# A nanobody on the helices of a DUF2019 protein

The starting design is a 121-residue nanobody that lies across a mostly helical surface of its target, a DUF2019 domain-containing protein from Eubacteriales. Nothing here has been measured; both the structures and the outcomes are computed predictions.

Target sequence: MKDISKIIEDYRNSAVNHWKASCEGDHKTANKYYSRLTKIYKLFLGNREILESVLPQLINDNDYAVQTWASAHSLGLGFMKDEAESRLLFISNLPANEAPSFEAKMTLKVWKDKGTLTF

Starting nanobody: QVQLQESGGGLVQAGGSLRLSCAASGRFFEIYSVGWFRQAPGTEREFVAAILRDDGSTYYADSVKGRFTISIDKAKNTVYLQMNSLKPEDTAVYYCAASRSDLILGRIDYWGQGTQVTVSS

The predicted pose of the binder on its target:
Amino acid sequence: MKDISKIIEDYRNSAVNHWKASCEGDHKTANKYYSRLTKIYKLFLGNREILESVLPQLINDNDYAVQTWASAHSLGLGFMKDEAESRLLFISNLPANEAPSFEAKMTLKVWKDKGTLTF
Amino acid sequence: QVQLQESGGGLVQAGGSLRLSCAASGRFFEIYSVGWFRQAPGTEREFVAAILRDDGSTYYADSVKGRFTISIDKAKNTVYLQMNSLKPEDTAVYYCAASRSDLILGRIDYWGQGTQVTVSS
């Protein structure tokens, strides 16, 4: 049985490091953390109880990279969709050097155009 | 596998135009999005523009919106970046990038070699 606290910490760490690596142009590291986030997403797909115990806290995290990833995953899972859309819209209007505003904007665009997200 | 070959860089006066090309070979049908990034000396690589292969939807960084146009020729598996009204701040190495993920360029699977664009005042 996986520890909920460890899942939350792994998610936070992976989202923060994905953003940092992306900003530095370190694509191998960014893709590594993308893959870790995708593994956690698949865990949410397979276990609704884990999803409901983890994602609400992550959507409301203090870090904008965490909020962005958690909101994108929430949309893909059909969970807390209104909150996730509002969060992504807010982040999309922040300065690009303070938040992953481009990623939030493009996530919203794909979501509105297609009604699904794939990770 | 996909291989990306860039061309079209060079030296141009401020206010001028260039068109960059990114020719893709191999399994291009696996690619969801293609885009351009740029990196000036002493800075981090930054997003410029992206296009979705299937429906042609386009996305731009705020700094280039209205001046740059990304397009795709599916018959040639080639993505173009038309750069108009160039400024010295656009001076950078421009990289073509491709992703198999529909989270647009959030995962970059393939990179081109880069082509230098230099805008003189």
């Amino acid at each position: 049985m996986k520890d909920i606290s460890k899942i939350i910490e792994d998610y936070r760490n992976s989202a923060v490091n994905h953003w940092k690596a992306s900003c530095e142009g370190d694509h191998k590291t960014a893709n590594k953390y993308y893959s870790r986030l995708t593994k956690i997403y698949k865990l949410f797909l397979g276990n609704r109880e884990i999803l409901e115990s983890v994602l609400p806290q992550l959507i409301n995290d203090n870090d904008y990279a965490v909020q962005t990833w958690a909101s994108a995953h929430s949309l893909g899972l059909g969970f807390m969709k209104d909150e996730a859309e509002s969060r992504l819209l807010f982040i999309s209007n922040l300065p690009a050097n303070e938040a992953p505003s481009f990623e939030a904007k493009m996530t919203l665009k794909v979501w509105k155009d297609k009604g699904t997200l794939t990770f | 596998q996909v291989q990306l070959q860039e061309s079209g860089g060079g030296l141009v006066q401020a206010g001028g135009s260039l068109r960059l090309s990114c020719a893709a070979s191999g399994r291009f049908f696996e690619i969801y999005s293609v885009g351009w990034f740029r990196q000036a000396p002493g800075t981090e690589r930054e997003f410029v523009a992206a296009i979705l292969r299937d429906d042609g939807s386009t996305y731009y960084a705020d700094s280039v919106k209205g001046r740059f146009t990304i397009s795709i020729d599916k018959a040639k598996n080639t993505v173009y970046l038309q750069m108009n009204s160039l400024k010295p701040e656009d001076t950078a190495v421009y990289y073509c990038a491709a992703s198999r993920s529909d989270l647009i360029l959030g995962r970059i699977d393939y990179w081109g070699q880069g082509t230098q664009v230099t805008v003189s005042s």

Numbering runs sequentially along each chain, with no antibody scheme. The nanobody's CDR3 rests on the target's Met106 and Val110 and forms hydrogen bonds with Asn31, Tyr34, Ser35 and Thr118. CDR2 covers the target from Met106 to Lys114. The framework joins in too: its Glu44, Phe47 and Trp111 lie against the target's Cys23, Phe102 and His27, respectively, and its Asp62 pairs with the target's Lys105.

Each design makes replacements in the parent sequence, meaning the best nanobody so far.

## Arg107→Gly and Ile108→Val

In CDR3, Arg107 lies against the target's Tyr34 and hydrogen-bonds to Ser35, while the backbone of Ile108 bonds to the target's Asn31. With glycine and valine in their places, predicted affinity decreases. The model cannot place this design with confidence. Glycine removes the arginine side chain and probably loosens the loop, though valine may contribute to the loss.

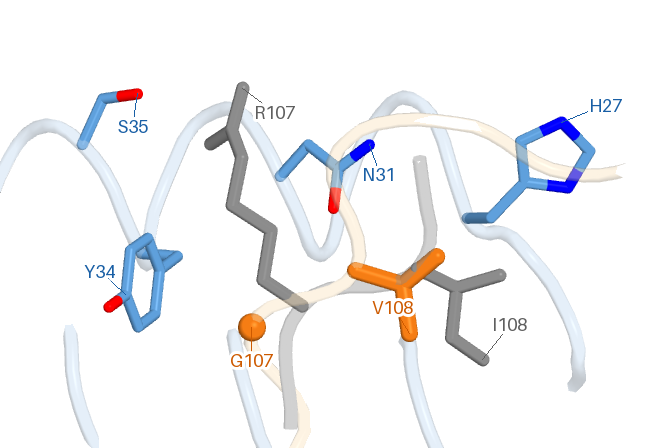
Arg107→Gly and Ile108→Val, with old side chains in gray, new ones in orange, and the target's His27, Asn31, Tyr34 and Ser35 in blue. Here and below, any dashes link polar atoms that lie close in one sampled model; the text follows the consensus of the predictions, so the two can differ.

## Leu52→Gln and Arg107→Gly

The same glycine now comes with a glutamine for CDR2's Leu52, which leans on the target's Lys114. With these replacements, affinity is expected to decrease. No dependable pose emerges. The missing arginine is a suspect in both designs, so I can say little about the glutamine itself.

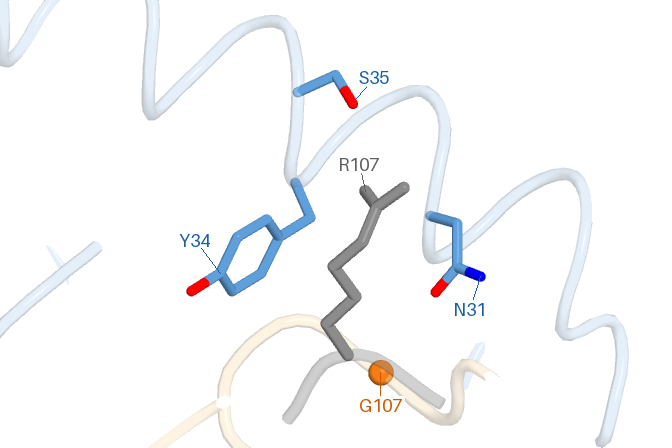
Arg107→Gly, laid onto the earlier design's pose, beside the target's Asn31, Tyr34 and Ser35.

## Ile104→Asp

Ile104 of CDR3 sits on the target's Met106 and Val110. Per the model, binding after Ile104→Asp moves sharply downward from the parent sequence. The new arrangement is uncertain, but the likely trouble is a carboxylate that would have to shed water against two nonpolar side chains, with nothing to compensate.

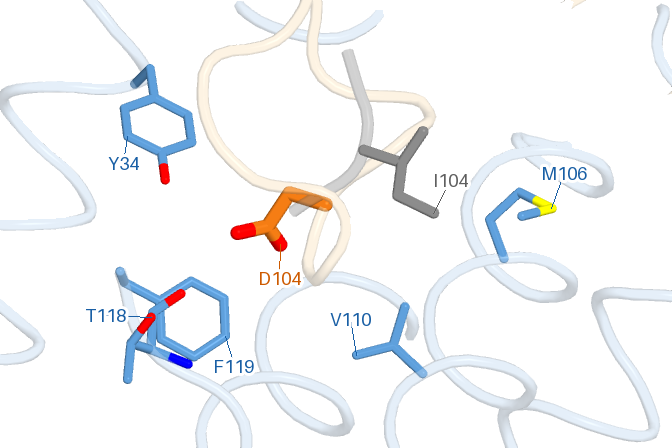
Ile104→Asp with the target's Met106, Val110 and nearby residues.

## Leu105→Arg

Leu105, next along CDR3, has no consistent contact with the target. Taken on its own, Leu105→Arg appears to favor binding in the prediction, and this design becomes the parent sequence.

The arginine hydrogen-bonds to the target's Thr107 and the backbone of Thr118, rests against Phe119, and bonds through its own backbone to His18. The nanobody's Arg107 also settles against the target's Asn31. Arginine's length and hydrogen-bond donors probably let it reach polar partners that leucine cannot use.

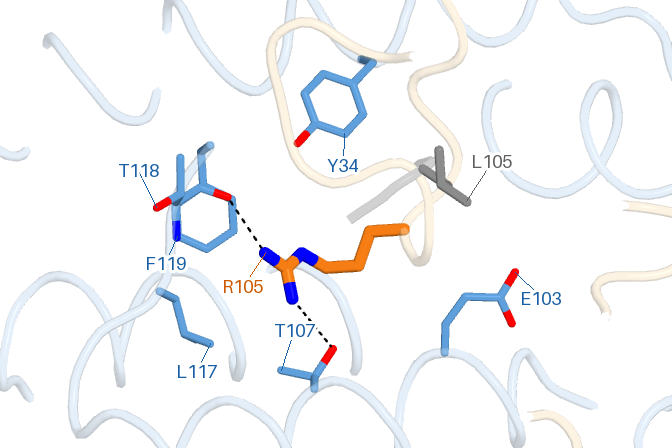
Leu105→Arg, with the old binder laid onto the new pose, among the target's Glu103, Thr107, Thr118 and Phe119.

## Tyr59→Asp

Tyr59 of CDR2 spreads across the target's Met106, Lys109 and Val110. The Tyr59→Asp design's modelled binding falls far short of the parent sequence's. It has no reliable pose. Presumably a short, charged side chain cannot cover the nonpolar surface under the ring, even with a lysine nearby.

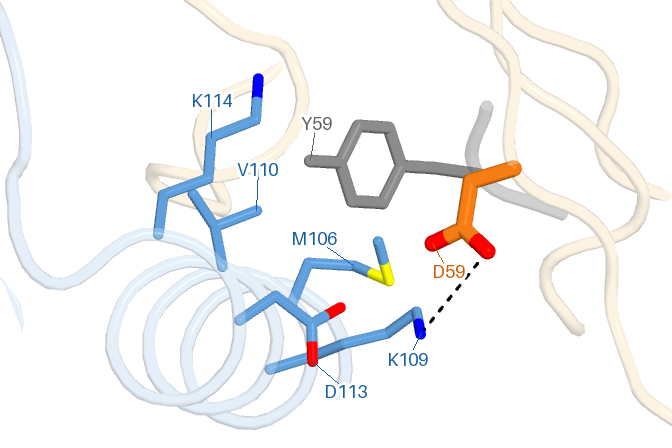
Tyr59→Asp beside the target's Met106, Lys109 and Val110.

## Tyr59→Ala

Alanine takes the ring off those same three target residues without adding a charge. As a result, a great deal of predicted affinity is lost. Placement is again uncertain. Since a neutral replacement also does badly, loss of the tyrosine's broad contact is probably enough to explain both results.

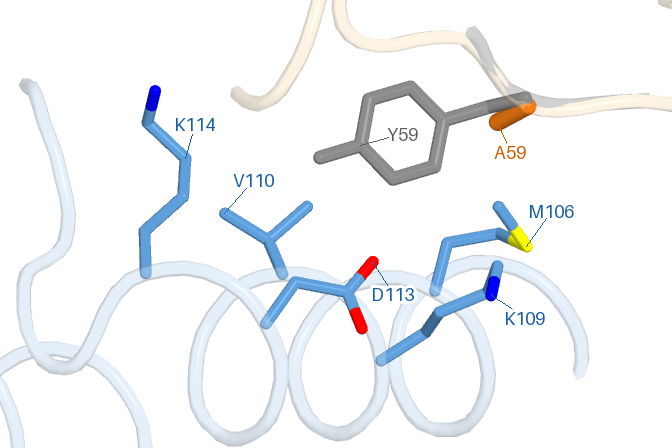
Tyr59→Ala, laid onto the earlier design's pose, facing the target's Met106, Lys109 and Val110.

## Leu52→Phe and Asp55→Arg

Both CDR2 residues meet the target's Lys114, Leu52 by packing and Asp55 through a salt bridge. This design's computed affinity decreases steeply. The model settles on no clear complex. Arginine would put a positive charge beside the lysine, a plausible cause, but its effect cannot be separated from the phenylalanine's.

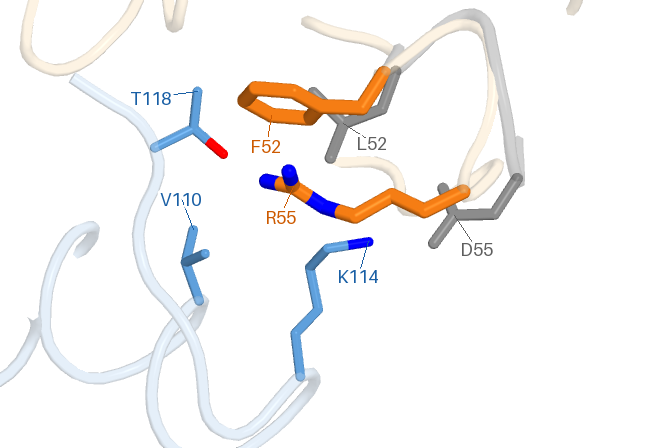
Leu52→Phe and Asp55→Arg, laid onto the earlier design's pose, near the target's Val110, Lys114 and Thr118.

## Tyr59→Asp and Ile108→Ser

Aspartate again replaces the ring over the target's Met106, Lys109 and Val110, and serine replaces Ile108, whose backbone bonds to the target's Asn31. With this pair, affinity is expected to drop greatly. There is no trustworthy pose to inspect. Tyr59→Asp is very costly alone, so the serine's part stays unknown.

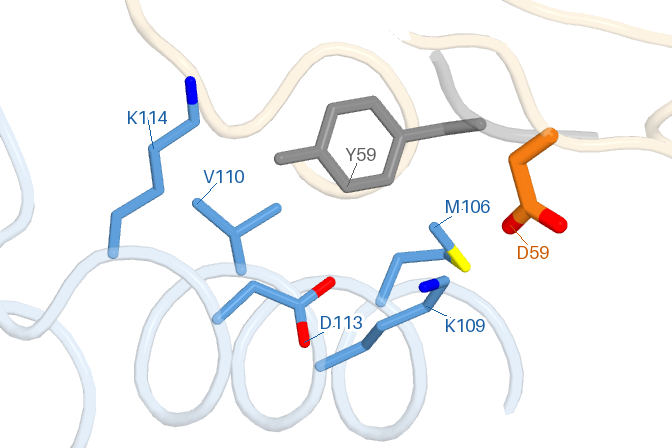
Tyr59→Asp with the target's Met106, Lys109, Val110, Asp113 and Lys114.

## Asp55→Phe and Ser101→Ala

Asp55 pairs with the target's Lys114, and Ser101 of CDR3 hydrogen-bonds to the target's Tyr34. In the model, binding after these replacements moves far below that of the parent sequence. The geometry is unresolved, but phenylalanine cannot form a salt bridge and alanine has no hydroxyl, so either could be responsible.

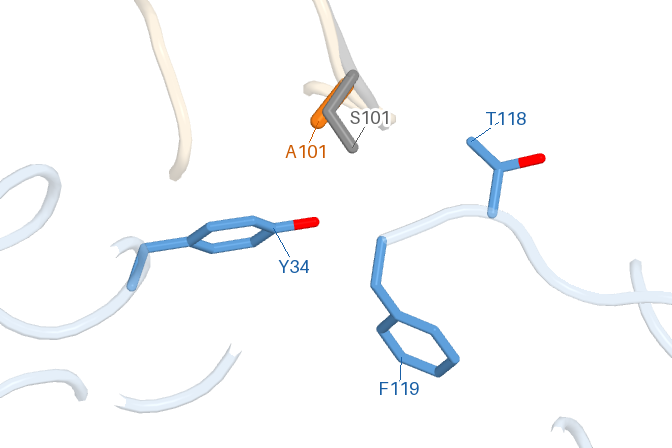
Ser101→Ala, laid onto the earlier design's pose, near the target's Tyr34, Thr118 and Phe119.

## Tyr59→Leu and Asp109→Asn

Leucine replaces the tyrosine on the target's Met106, Lys109 and Val110, while asparagine replaces CDR3's Asp109, which only grazes the target's Asn31. Taken together, they appear to strongly disfavor predicted binding. The design finds no convincing position. Hydrophobicity alone may not substitute for a flat ring, although the asparagine could also matter.

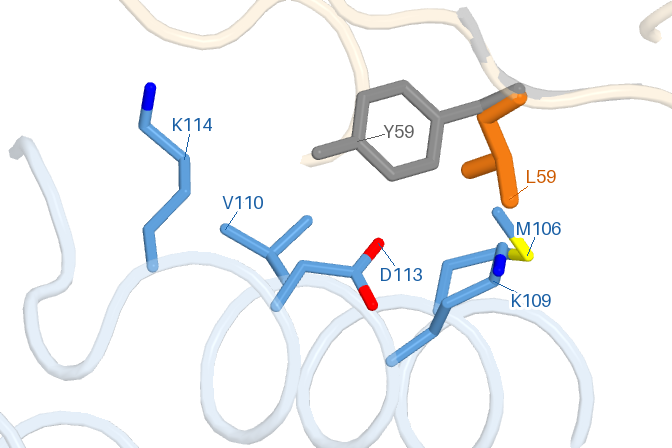
Tyr59→Leu, laid onto the earlier design's pose, over the target's Met106, Lys109 and Val110.

## Arg107→Leu

In the current parent sequence, Arg107 lies along the target's Asn31 and Tyr34 and hydrogen-bonds to Ser35 and the Asn31 backbone. The Arg107→Leu design underperforms that parent in predicted binding. Its contacts cannot be read reliably. Leucine offers bulk but no side-chain donors, which suggests that arginine's reach and polar tip count here.

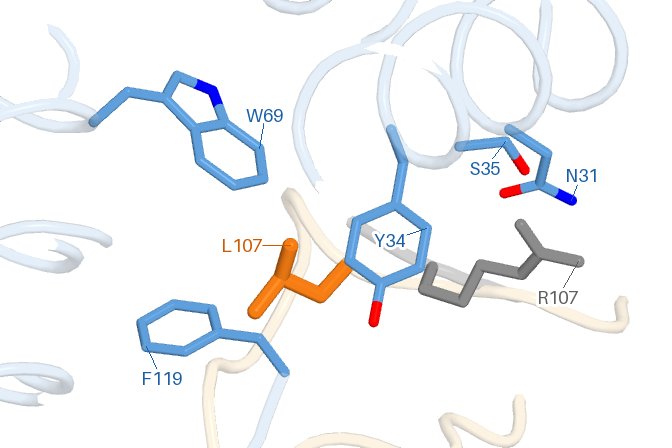
Arg107→Leu beside the target's Asn31, Tyr34 and Ser35.

## Leu52→Tyr and Ser57→Asn

Back in CDR2, Leu52 touches the target's Lys114, and Ser57 has no regular partner. With tyrosine and asparagine there, a great deal of predicted affinity is gained. Both join Arg105 in the parent sequence.

Tyr52 spans the target's Val110 and Lys114, whereas Asn57 just brushes the target's Asp113 and Lys114. I suspect the ring helps by covering more of this helical surface, but neither replacement is tried alone, so the credit belongs to the pair.

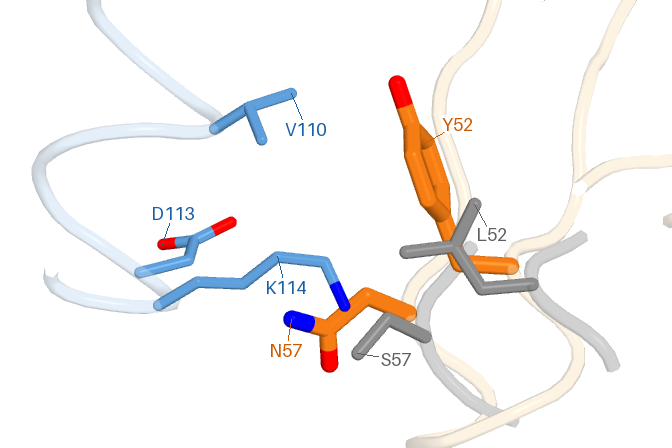
Leu52→Tyr and Ser57→Asn with the target's Val110, Asp113 and Lys114.

## Tyr32→Lys and Ile104→Leu

At this stage, Tyr32 of CDR1 both touches and hydrogen-bonds to the target's Thr118, and Ile104 rests on the target's Met106. The new design's predicted affinity increases, and both replacements are carried forward.

Lys32 stays against Thr118 without the hydrogen bond, and Leu104 reaches the target's Phe102 as well as Met106. Branching farther from the backbone may fit this hydrophobic patch better, though the lysine could equally contribute.

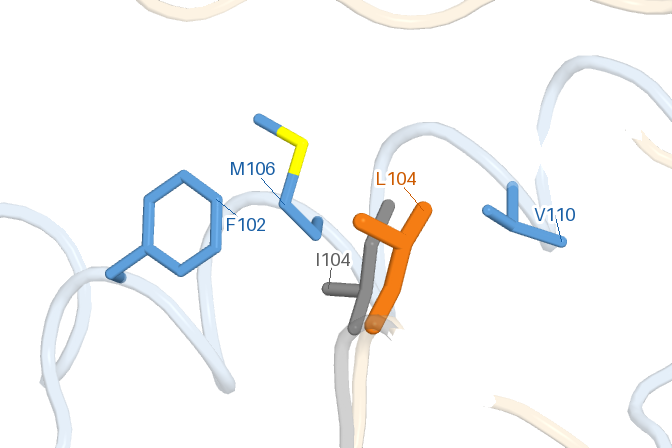
Ile104→Leu beside the target's Phe102, Met106 and Val110.

## Tyr52→Met and Asp109→Asn

Tyr52 now sits on the target's Val110, and Asp109 still makes only glancing contact with the target's Asn31. With both replaced, affinity is expected to decrease sharply. The model gives no firm pose. Flexible methionine may be a poor substitute for the ring, but both designs containing Asp109→Asn fare badly, so I would not assume that replacement is harmless.

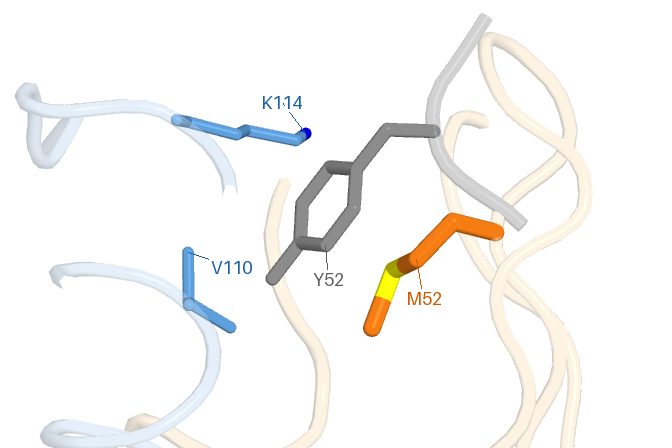
Tyr52→Met near the target's Val110 and Lys114.

## Arg105→Met

Arg105 lies against the target's Glu103, Thr107 and Phe119 and retains its hydrogen bonds with His18 and the Thr118 backbone. Per the model, binding after Arg105→Met moves steeply downward from the parent sequence.

Methionine contacts the target's Phe102, Glu103 and Met106 and makes neither bond. Elsewhere, the nanobody's Asp55, Ser101 and Leu104 lose their packing against the target's Lys114, Tyr34 and Phe102, respectively. Its Lys32 and Asp102 gain hydrogen bonds to the target's Thr118, evidently without making up the difference. The arginine seems to help seat the surrounding interface.

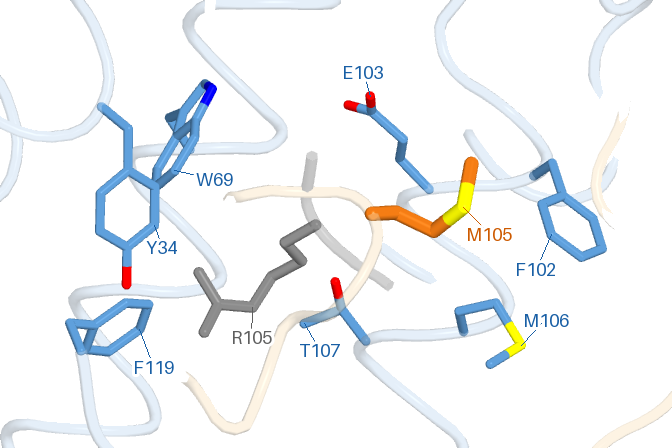
Arg105→Met among the target's Phe102, Glu103, Met106, Thr107 and Phe119.

## Tyr59→His and Arg105→Asn

Tyr59 by now covers the target's Met106, Lys109, Val110 and Asp113, hydrogen-bonding to the aspartate, while Arg105 reaches the backbone of the target's Thr118. With histidine and asparagine, modelled binding badly underperforms the parent sequence. No pose is secure. Both replacements can form hydrogen bonds, but either may be too short to reach the original partners.

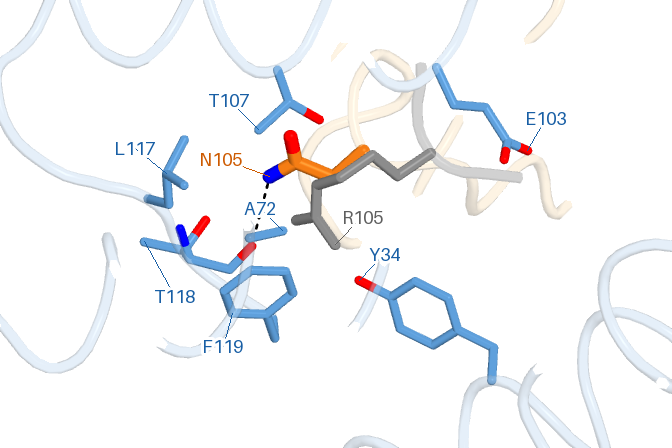
Arg105→Asn with the target's Glu103, Thr107, Thr118 and Phe119.

## Asp55→Phe and Arg105→Gln

Asp55 lies against the target's Lys114 in a salt bridge, and Arg105 occupies its site by the target's Glu103, Thr107 and Phe119. As a result of these replacements, much computed affinity is lost. The complex is poorly defined. Each removes a charge from a seemingly complementary site, and I cannot apportion the effect.

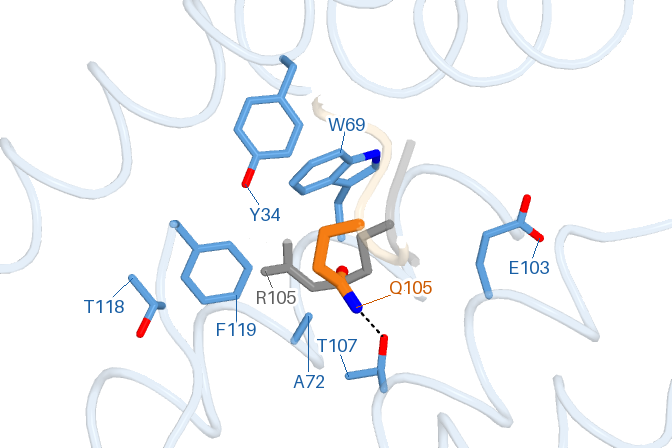
Arg105→Gln beside the target's Glu103, Thr107, Thr118 and Phe119.

## Asp54→Glu and Leu104→Met

In this parent sequence, CDR2's Asp54 forms a second salt bridge with the target's Lys114, and Leu104 covers the target's Phe102 and Met106. Taken together, the replacements appear to strongly disfavor binding in the model.

Glu54 has no lasting contact, and Met104 scarcely reaches Met106. The nanobody's Asp55 also stops packing against Lys114, and its Arg105 loses the bonds to the target's His18 and Thr118. Charge and hydrophobic character are conserved, so side-chain length or shape probably matters at one or both positions.

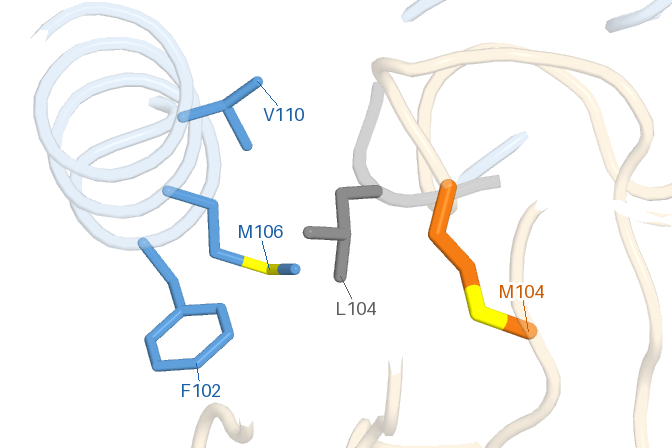
Leu104→Met near the target's Phe102, Met106 and Val110.

## The resulting nanobody

The best design carries Tyr32→Lys, Leu52→Tyr, Ser57→Asn, Ile104→Leu and Leu105→Arg. Its predicted binding is far better than the starting design's, and its interface is modelled with confidence.

Final sequence: QVQLQESGGGLVQAGGSLRLSCAASGRFFEIKSVGWFRQAPGTEREFVAAIYRDDGNTYYADSVKGRFTISIDKAKNTVYLQMNSLKPEDTAVYYCAASRSDLLRGRIDYWGQGTQVTVSS

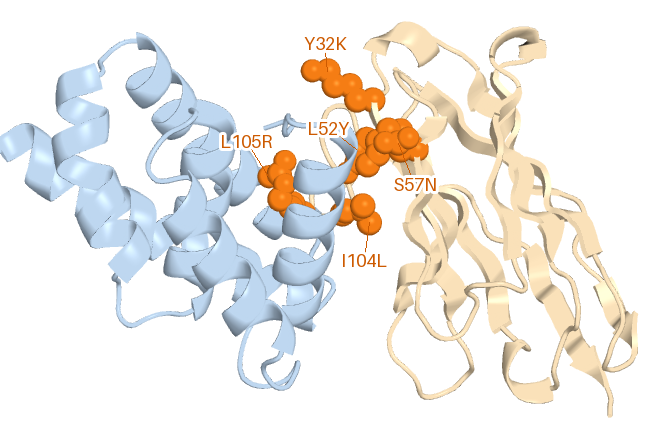
The whole final complex, with the target in pale blue, the nanobody in pale orange, and side chains that differ from the start as orange spheres.

## What this target wants from a binder

The clearest preferences come from single replacements at four nanobody positions. At 105, the predictions favor arginine over leucine or methionine, probably because it can lie along the target's Glu103, Thr107 and Phe119 while bonding to the Thr118 backbone. At 59, they favor tyrosine, spread over the target's Met106, Lys109 and Val110 and bonded to Asp113. Position 104 suits a branched hydrophobic residue, leucine in the best design, against the target's Phe102 and Met106. Position 107 suits arginine, which combines packing and hydrogen bonds around the target's Asn31, Tyr34 and Ser35.

The evidence from paired replacements is less direct. It favors the nanobody's Tyr52 together with Asn57, Lys32 together with Leu104, and keeping Asp54 and Asp55 beside the target's Lys114. The nanobody's Ser101 is worth retaining near the target's Tyr34. Framework residues Phe47, Asp62 and Trp111 touch the target in both the starting and final models, but their importance is untested.

The predictions argue against shrinking the nanobody's Tyr59, putting aspartate on the target's Met106 and Val110 patch, and trading Arg105 or Arg107 for shorter, neutral residues. More tentatively, they discourage facing the target's Lys114 with a positive charge, and they suggest that even conservative replacements can unsettle contacts well beyond their own position.